# Shaping a minibinder against a DUF2642 domain-containing protein

The exposed edge of a β-strand poses a twofold chemical problem: its backbone needs hydrogen-bond partners in the proper register, while the nonpolar side chains beside it need a complementary cover. The target here, a DUF2642 domain-containing protein from Paenibacillaceae, presents such an edge next to a helix. All structures and binding changes described below are computed, not measured in the laboratory.

Target sequence: MPVENYQECIPVQAIKFEGMEPTHIQEIVGFVGLPISIDYTPSGLKLRVIRNALDVLVANVGEFIVKNTEGKLFVMTQAAFEARYTKVTA

Starting minibinder, 68 residues: DFHFHFQKGGSDPKIQFRFLELLYRLFKDPEDREVARQLYELLKNNPDFAAKVGPPPSFYEHLERVAQ

This is the structural model for those sequences.
């Protein structure tokens, strides 16, 4: 019998950080459910999700904020996210 | 470097949205005199909101310089 490849489908929710548009920021705040900081720096716009003083996620513009089925948040580059996930379409 | 803090339910949503609108316009044109004046007035007129967002002194200095 031949060796065959199998893959597990793992559902996530995600939002791409695209910039400072007010409705977009409100969507991110609602999605993460935690305090955020928006940092305007010389290297570019950064979004921080603040779990506590020692536990901060950082997203650059174009990166994805991802929530797994357990509700855990993490950040992925666009390339990493698109290599691993596909959008569920209707 | 400018840092601004937001959270769900932490501030009056109308004031927060207006701040985000003005901040978005300022991000696109950091030297926009009218936007800088409106941002300064919004923060001055809403001190509890301003304290929660926590703009650094350098942000206020920028607004004052541009709004001249």
């Amino acid at each position: 019998m031949p060796v065959e490849n199998y893959q597990e489908c793992i559902p996530v929710q995600a939002i791409k950080f695209e910039g400072m548009e007010p409705t977009h920021i409100q969507e991110i705040v609602g999605f993460v459910g935690l305090p955020i900081s928006i940092d305007y720096t010389p290297s570019g716009l950064k979004l921080r999700v603040i779990r506590n003083a020692l536990d901060v996620l950082v997203a650059n513009v174009g990166e994805f904020i991802v929530k797994n089925t357990e509700g855990k948040l993490f950040v992925m580059t666009q390339a990493a996210f698109e290599a691993r996930y596909t959008k569920v379409t209707a | 470097d400018f840092h601004f803090h937001f959270q769900k339910g932490g501030s009056d949503p109308k004031i927060q949205f207006r701040f985000l609108e003005l901040l978005y316009r300022l991000f696109k044109d950091p030297e926009d005199r009218e936007v800088a004046r409106q941002l300064y007035e919004l923060l001055k007129n809403n001190p509890d909101f301003a304290a929660k967002v926590g703009p650094p002194p350098s942000f206020y200095e920028h607004l004052e310089r541009v709004a001249q």

In the starting model, binder F2, F4 and F6 pair through their backbones with target Y40, I38 and I36, respectively. The binder's first helix lays F17, L20, E21, L23 and Y24 across the target stretch from M20 to Q26, and its F27 reaches target Y40. Each round mutates the current lead, the best design up to that point.

## Round 1: D1M

If D1M is made, binding to the target is likely to be comparable. Methionine rests against target T41 just as aspartate does, suggesting that this terminal contact needs no charge. The starting design remains the current lead.

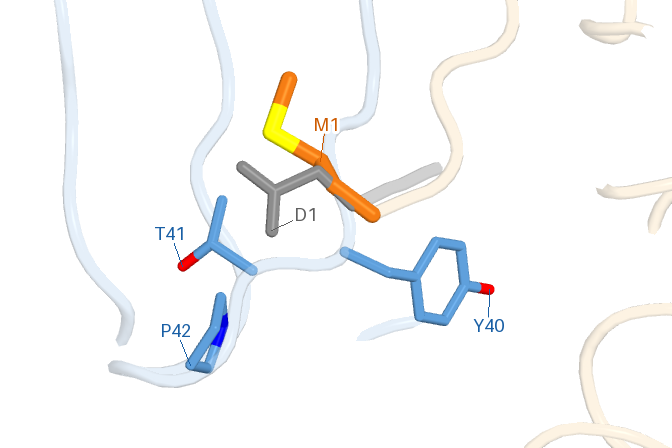
D1M beside target Y40, T41 and P42, with the old side chain in gray, the new one in orange and target residues in blue. The close-ups each come from a single predicted structure, whose polar contacts are dashed; the text goes by what most predictions agree on, which may be fewer bonds.

## Round 2: F4I and F17R

Within the binder, F4I and F17R together decrease predicted affinity. Isoleucine preserves the backbone pairing with target I38. On the binder helix, arginine still meets target P22 but replaces the ring's packing against T23 and Q26 with hydrogen bonds. These may not repay the lost aromatic surface, though either mutation could be responsible. Neither is kept.

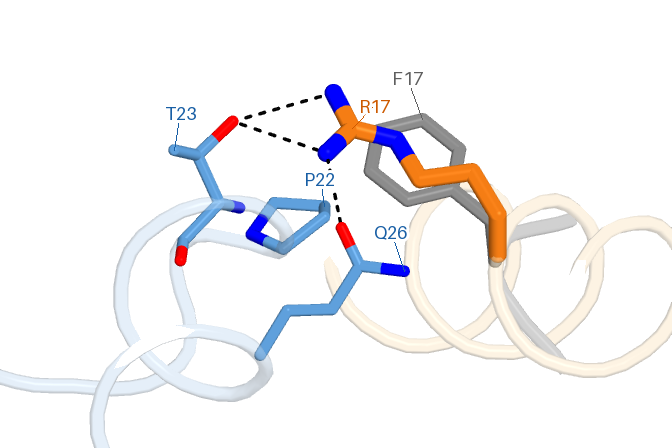
F17R with target P22, T23 and Q26.

## Round 3: F6L and L20M

F6L with L20M leaves a much weaker predicted binder, which cannot be placed reliably on the target. In the current lead, F6 covers target I36 and I38, while L20 sits against target P22 and I25. Both the strand and the helix thus have their nonpolar contacts altered, and this round cannot separate the effects. The pair is discarded.

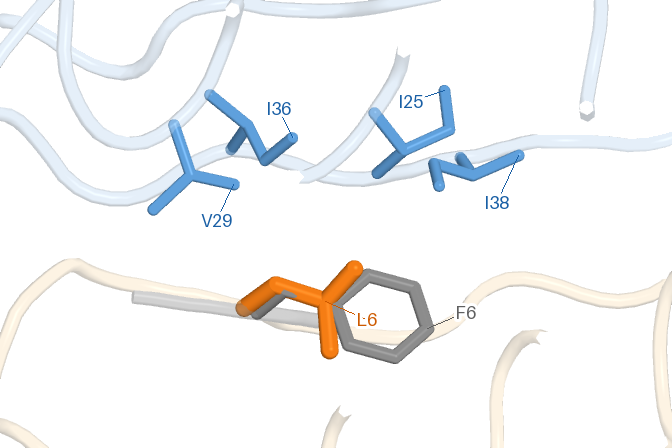
F6L with target I25, V29, I36 and I38.

## Round 4: D1E and L20A

If D1E and L20A are made, binding is likely to be far poorer. No dependable arrangement emerges, and both are dropped. D1E conserves the charge beside target T41, whereas alanine removes most of the side chain that meets target P22 and I25, making L20A the likelier cause.

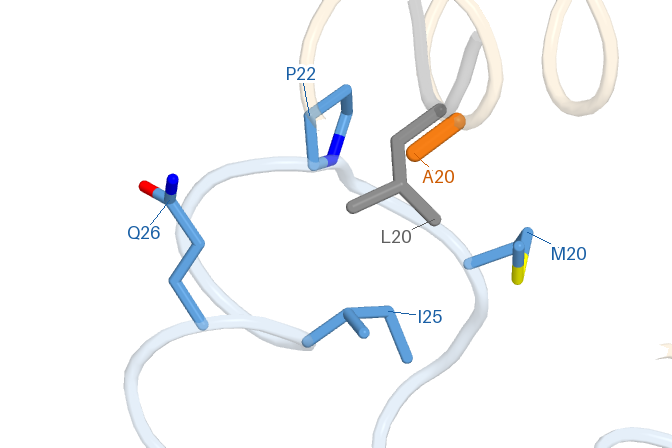
L20A with target M20, P22, I25 and Q26.

## Round 5: F6L

On its own, F6L does not appreciably alter predicted affinity. Leucine keeps the backbone bond to target I36 and still covers I36 and I38, although binder F2 and H5 lose their packing against target Y40 and S37. This tolerance implicates L20M, alone or in combination, in round 3. The current lead is unchanged.

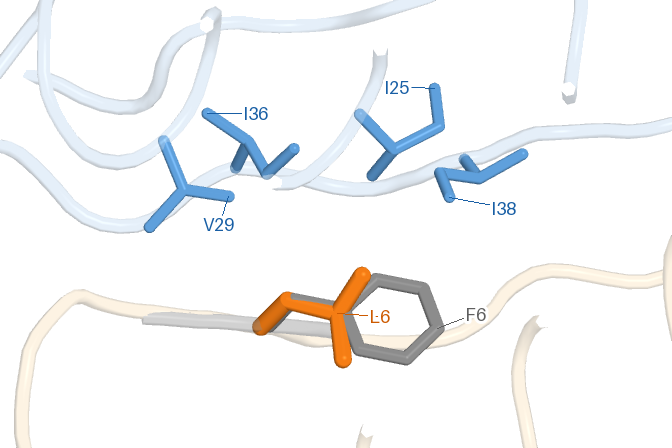
The single mutation F6L among target I25, V29, I36 and I38.

## Round 6: Q16R and Y24H

Q16R with Y24H makes the design a stronger predicted binder. In the binder helix, Q16 has no consistent partner, but the longer arginine hydrogen-bonds to target Q26. Histidine retains the tyrosine's contacts with target M20, E21 and P22, while binder F17 lets go of target T23. The new bond is a plausible explanation, but neither mutation is tested alone. Both enter the current lead.

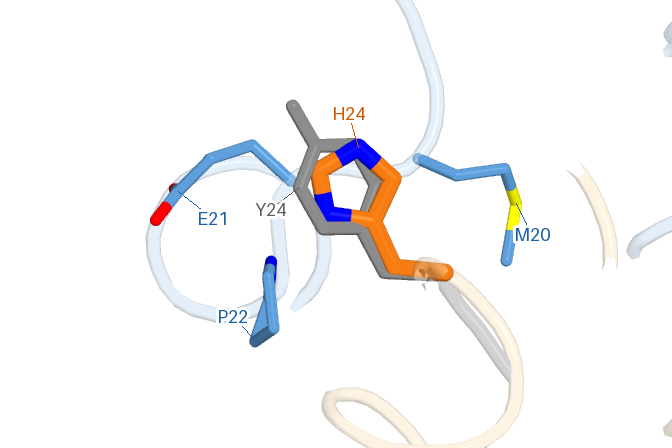
Y24H with target M20, E21 and P22.

## Round 7: F6I and K8F

With F6I and K8F, binding is likely to be much poorer. Isoleucine at position 6 loses the backbone bond to target I36 and only grazes I36 and I38. In the following loop, K8 brushes target V29 and G30, and phenylalanine finds no lasting partner. Since leucine is tolerated at position 6, β-branching may fit badly there, but K8F could equally be responsible. Neither is retained.

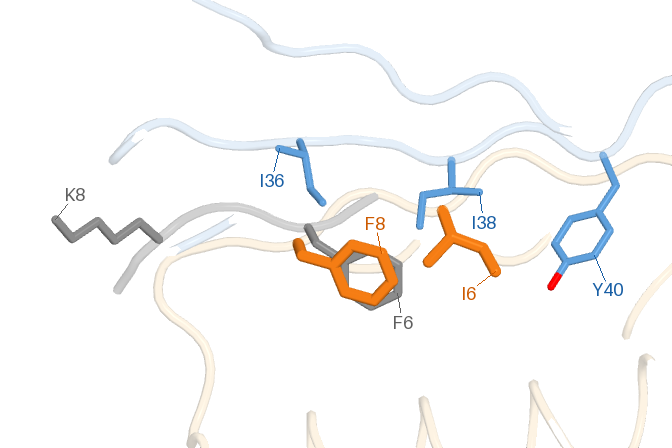
F6I and K8F with target I36, I38 and Y40, the old binder superimposed on the new pose.

## Round 8: L26F

Within the binder, the L26F change increases computed affinity. Neither side chain at this helix position makes sustained contact with the target. Instead, neighbouring F27 gains target I38 and L45, and binder P30 meets target Y40, although the bond from binder R16 to target Q26 lapses. The larger ring may act indirectly, settling the helix end against the target's nonpolar surface. L26F is carried forward.

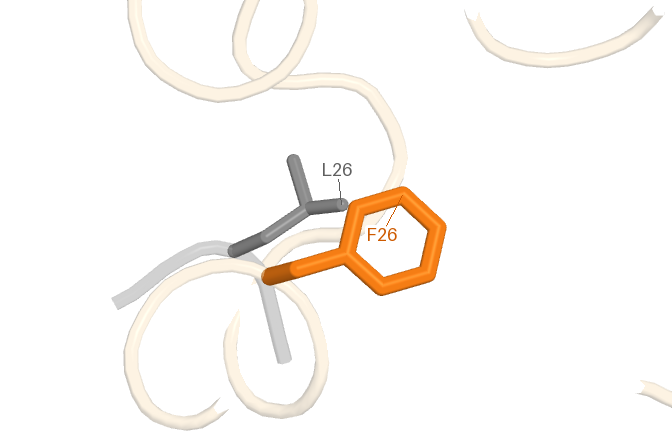
L26F, with no target residue near enough to be drawn.

## Round 9: F17H and H24Y

F17H with H24Y leaves a weaker predicted binder. Histidine at 17 exchanges contact with target P22 for a hydrogen bond to Q26. The restored tyrosine adds target P22 to its contacts with M20 and E21, while binder F27 loses target I38. As in round 2, a more polar residue at 17 accompanies a decline, but undoing Y24H may also contribute. The current lead stands.

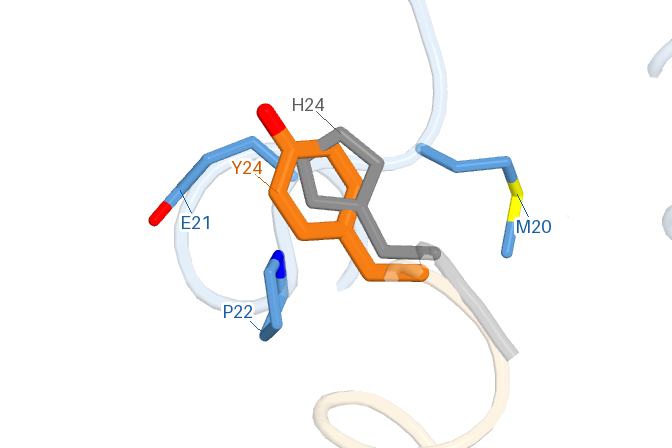
H24Y with target M20, E21 and P22.

## Round 10: K8L and F17A

If K8L and F17A are made, binding is expected to be far poorer. Alanine only skims target P22, where the ring had rested, and the binder shifts. Position 8 leaves the fringe of target V29 to pair with I36 and lie against I36 and I38, while binder F4 abandons target I38 and displaces F2 as the backbone partner of target Y40. A nonpolar residue at 8 may invite this slipped register, perhaps helped by the weakened helix contact. Both mutations are rejected.

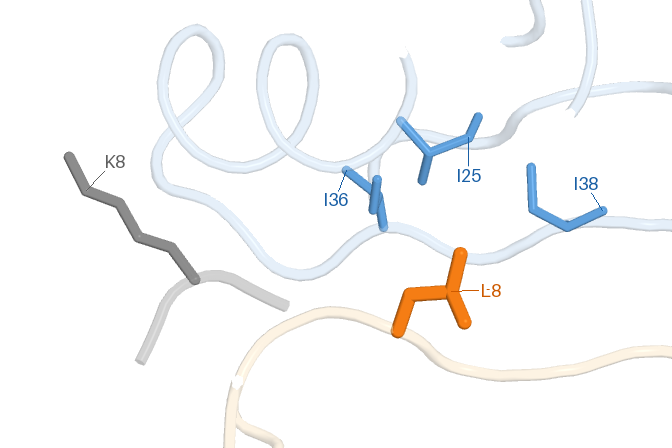
K8L with target I25, I36 and I38, the old binder superimposed on the new pose.

## Round 11: R16Y and L23D

Together, R16Y and L23D sharply decrease predicted affinity, and the binder's placement becomes uncertain. In the current lead, R16 lies just within reach of target Q26, and L23 leans on target M20. Burying a carboxylate against methionine should be costly, although the tyrosine's role is unresolved. Neither is kept.

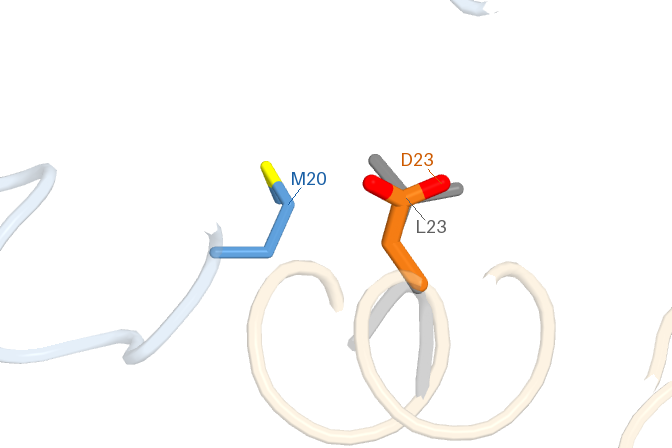
L23D beside target M20, the variant superimposed on the earlier design's pose.

## Round 12: D1V and K8F

D1V with K8F yields a far weaker binder in the prediction. Position 1 moves from target T41 to P42, and F8 takes over from F6 as the backbone partner of target I36, also touching I38. Binder F4 again pairs with target Y40. The slip of round 10 thus recurs with F17 intact, strengthening the inference that a hydrophobic residue at 8 competes for the place of F6. The pair is set aside.

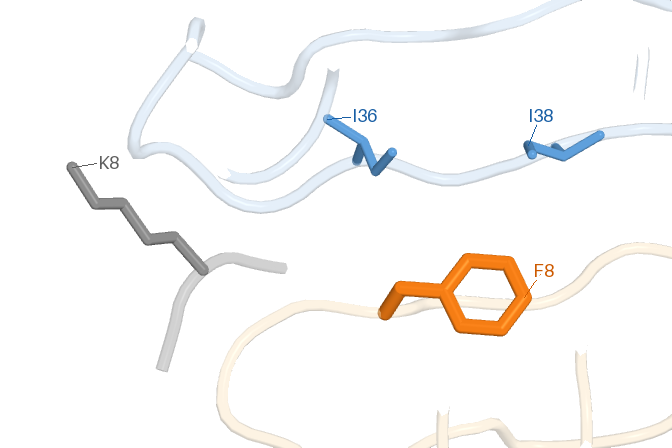
K8F with target I36 and I38, the old binder superimposed on the new pose.

## Round 13: D1Q

If D1Q is made, binding is likely to be similar. The aspartate's contact with target T41 gives way to glancing contacts with Y40, T41 and P42, suggesting that the terminal side chain contributes little. D1 stays.

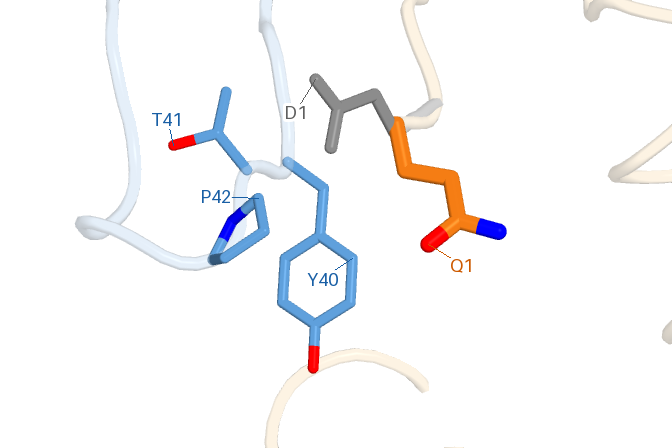
D1Q with target Y40, T41 and P42.

## Round 14: Y40E

Within the binder, Y40E leaves predicted affinity essentially unaltered. This tyrosine belongs to the binder's second helix and is distinct from target Y40. Neither it nor the glutamate engages the target consistently, and the mutation is not adopted in this round.

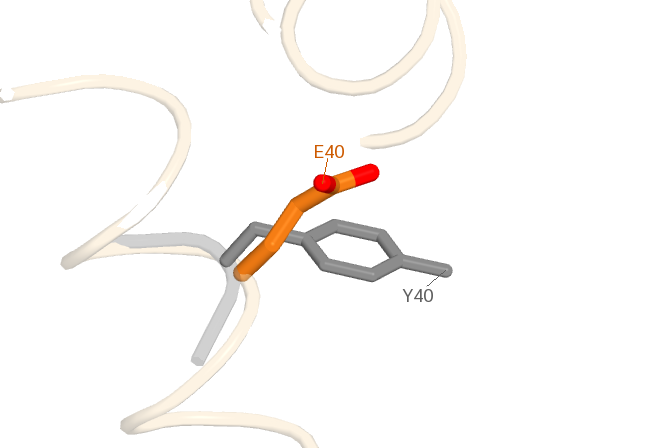
Binder Y40E, with no target residue near enough to be drawn.

## Round 15: F27H

F27H leaves the design a weaker predicted binder. Phenylalanine sits among target M20, I38, Y40 and L45, of which histidine keeps only Y40. Binder F4, L23 and H24 pick up contacts, while D1, F2 and P30 lose some. The smaller, polar ring appears poorly suited to this hydrophobic patch, and F27 is retained.

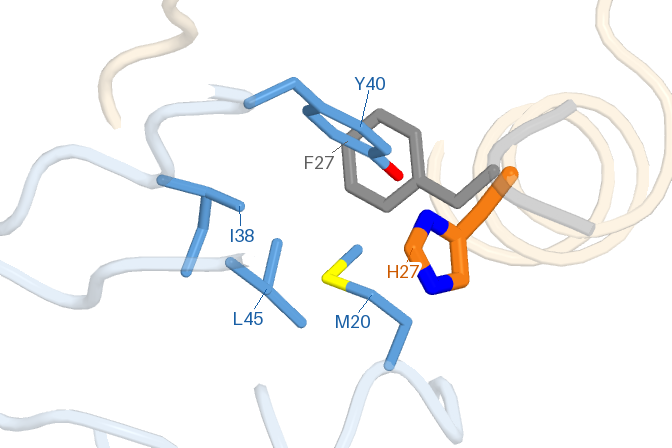
F27H with target M20, I38, Y40 and L45.

## Round 16: G10A and Y40E

If G10A and Y40E are made in the binder, binding is likely to be better. Neither position holds a target contact before or after, yet binder R16 regains its hydrogen bond to target Q26, and binder F17 now also touches Q26. Because Y40E alone is neutral, G10A probably supplies the gain, by itself or with the glutamate. Alanine restricts backbone freedom and may steady the loop between strand and helix. Both join the current lead.

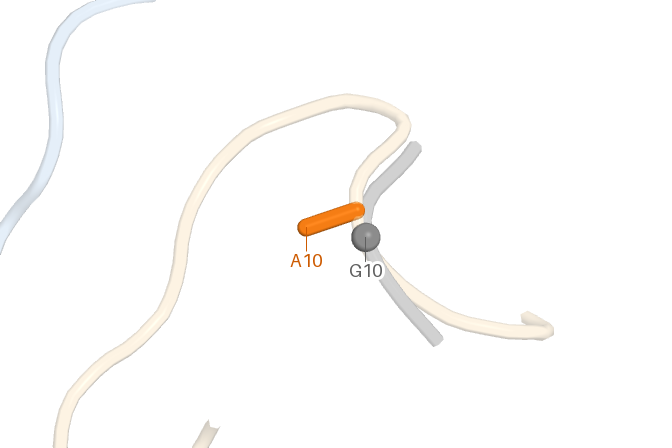
G10A, with no target residue near enough to be drawn.

## Round 17: D1Q

In this new background, D1Q makes no real difference to computed affinity. Position 1 trades its contact with target T41 for a backbone hydrogen bond to target Y40, which may be worth little at a mobile chain end. The current lead keeps D1.

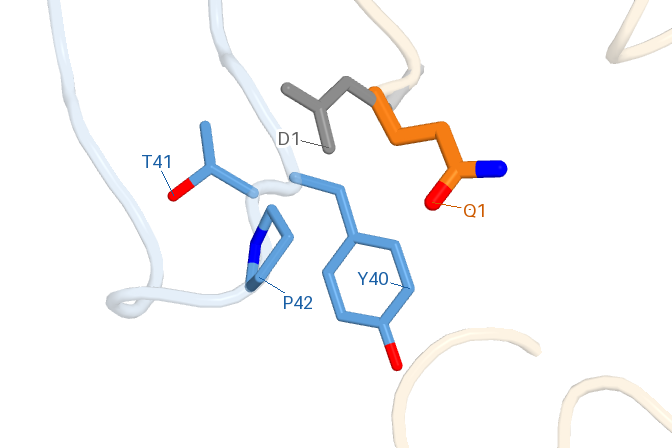
D1Q beside target Y40, T41 and P42.

## Round 18: F4S and H24R

F4S with H24R produces a much weaker predicted binder, with no trustworthy bound structure. In the current lead, F4 pairs with target I38 and H24 lies against target M20 and P22. Serine may destabilize the strand, and flexible, charged arginine may replace a ring poorly, but their shares cannot be assigned. Both are dropped.

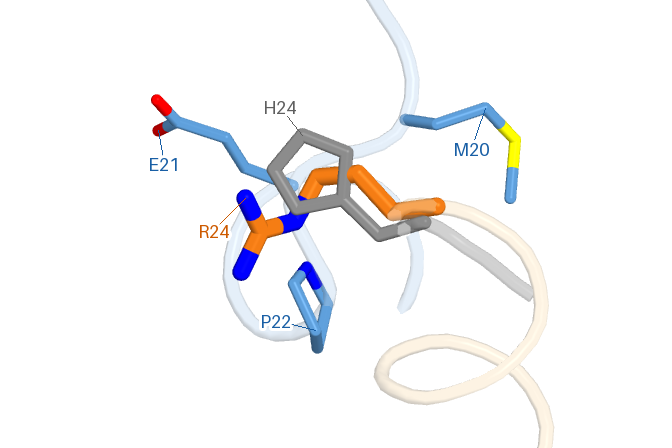
H24R with target M20, E21 and P22, the variant superimposed on the earlier design's pose.

## Round 19: F4I and R16V

If F4I and R16V are made, binding is likely to be far poorer, and again no reliable complex emerges. Valine cannot reproduce the arginine's hydrogen bond to target Q26 and is less favourable in a helix. Isoleucine preserves the pairing with target I38 in round 2, but that variant also declines, so both mutations remain suspect. Neither is kept.

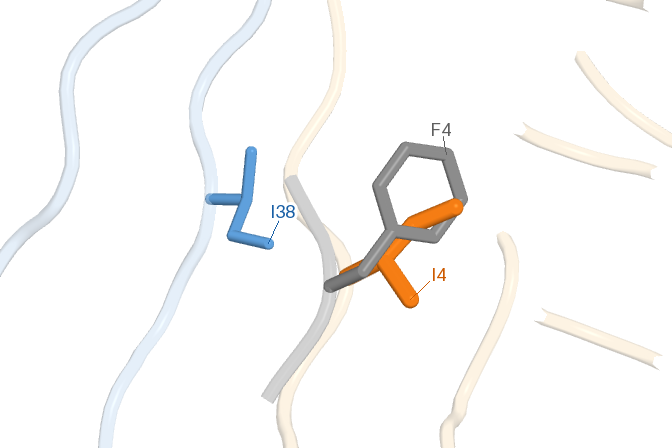
F4I beside target I38.

## The resulting design

The best design is that of round 16, carrying G10A, Q16R, Y24H, L26F and Y40E. It is predicted to bind far better than the starting design, and its interface is modelled with confidence.

Final sequence: DFHFHFQKGASDPKIRFRFLELLHRFFKDPEDREVARQLEELLKNNPDFAAKVGPPPSFYEHLERVAQ

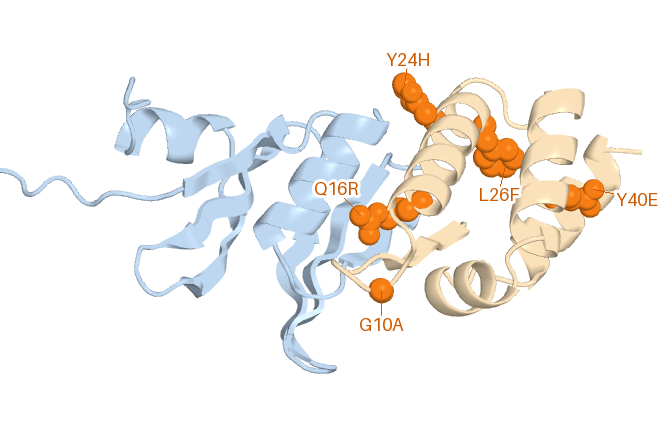
The final complex, with the target in pale blue, the binder in pale orange and side chains that differ from the start as orange spheres.

## What this target wants from a binder

The predictions favor a strand whose positions 2, 4 and 6 pair with target Y40, I38 and I36. Phenylalanine or leucine serves at 6. Phenylalanine is the safest choice at 4, although its replacements are only tested alongside other mutations. Position 1 is permissive, whereas hydrophobic residues at 8 are best avoided because they may shift the register.

On the binder helix, the predictions favor nonpolar cover: F17 and L20 over target P22 and its neighbours, L23 against target M20, and F27 among target M20, Y40 and L45. The evidence is most direct for F27, but every variant that alters one of these four fares worse, which argues against smaller or more polar substitutes. Arginine at 16, reaching target Q26, and histidine at 24, beside target M20 and P22, are favored as a pair. Away from the target, phenylalanine at 26 and alanine at 10, the latter alongside glutamate at 40, appear to help by positioning the residues that do make contact.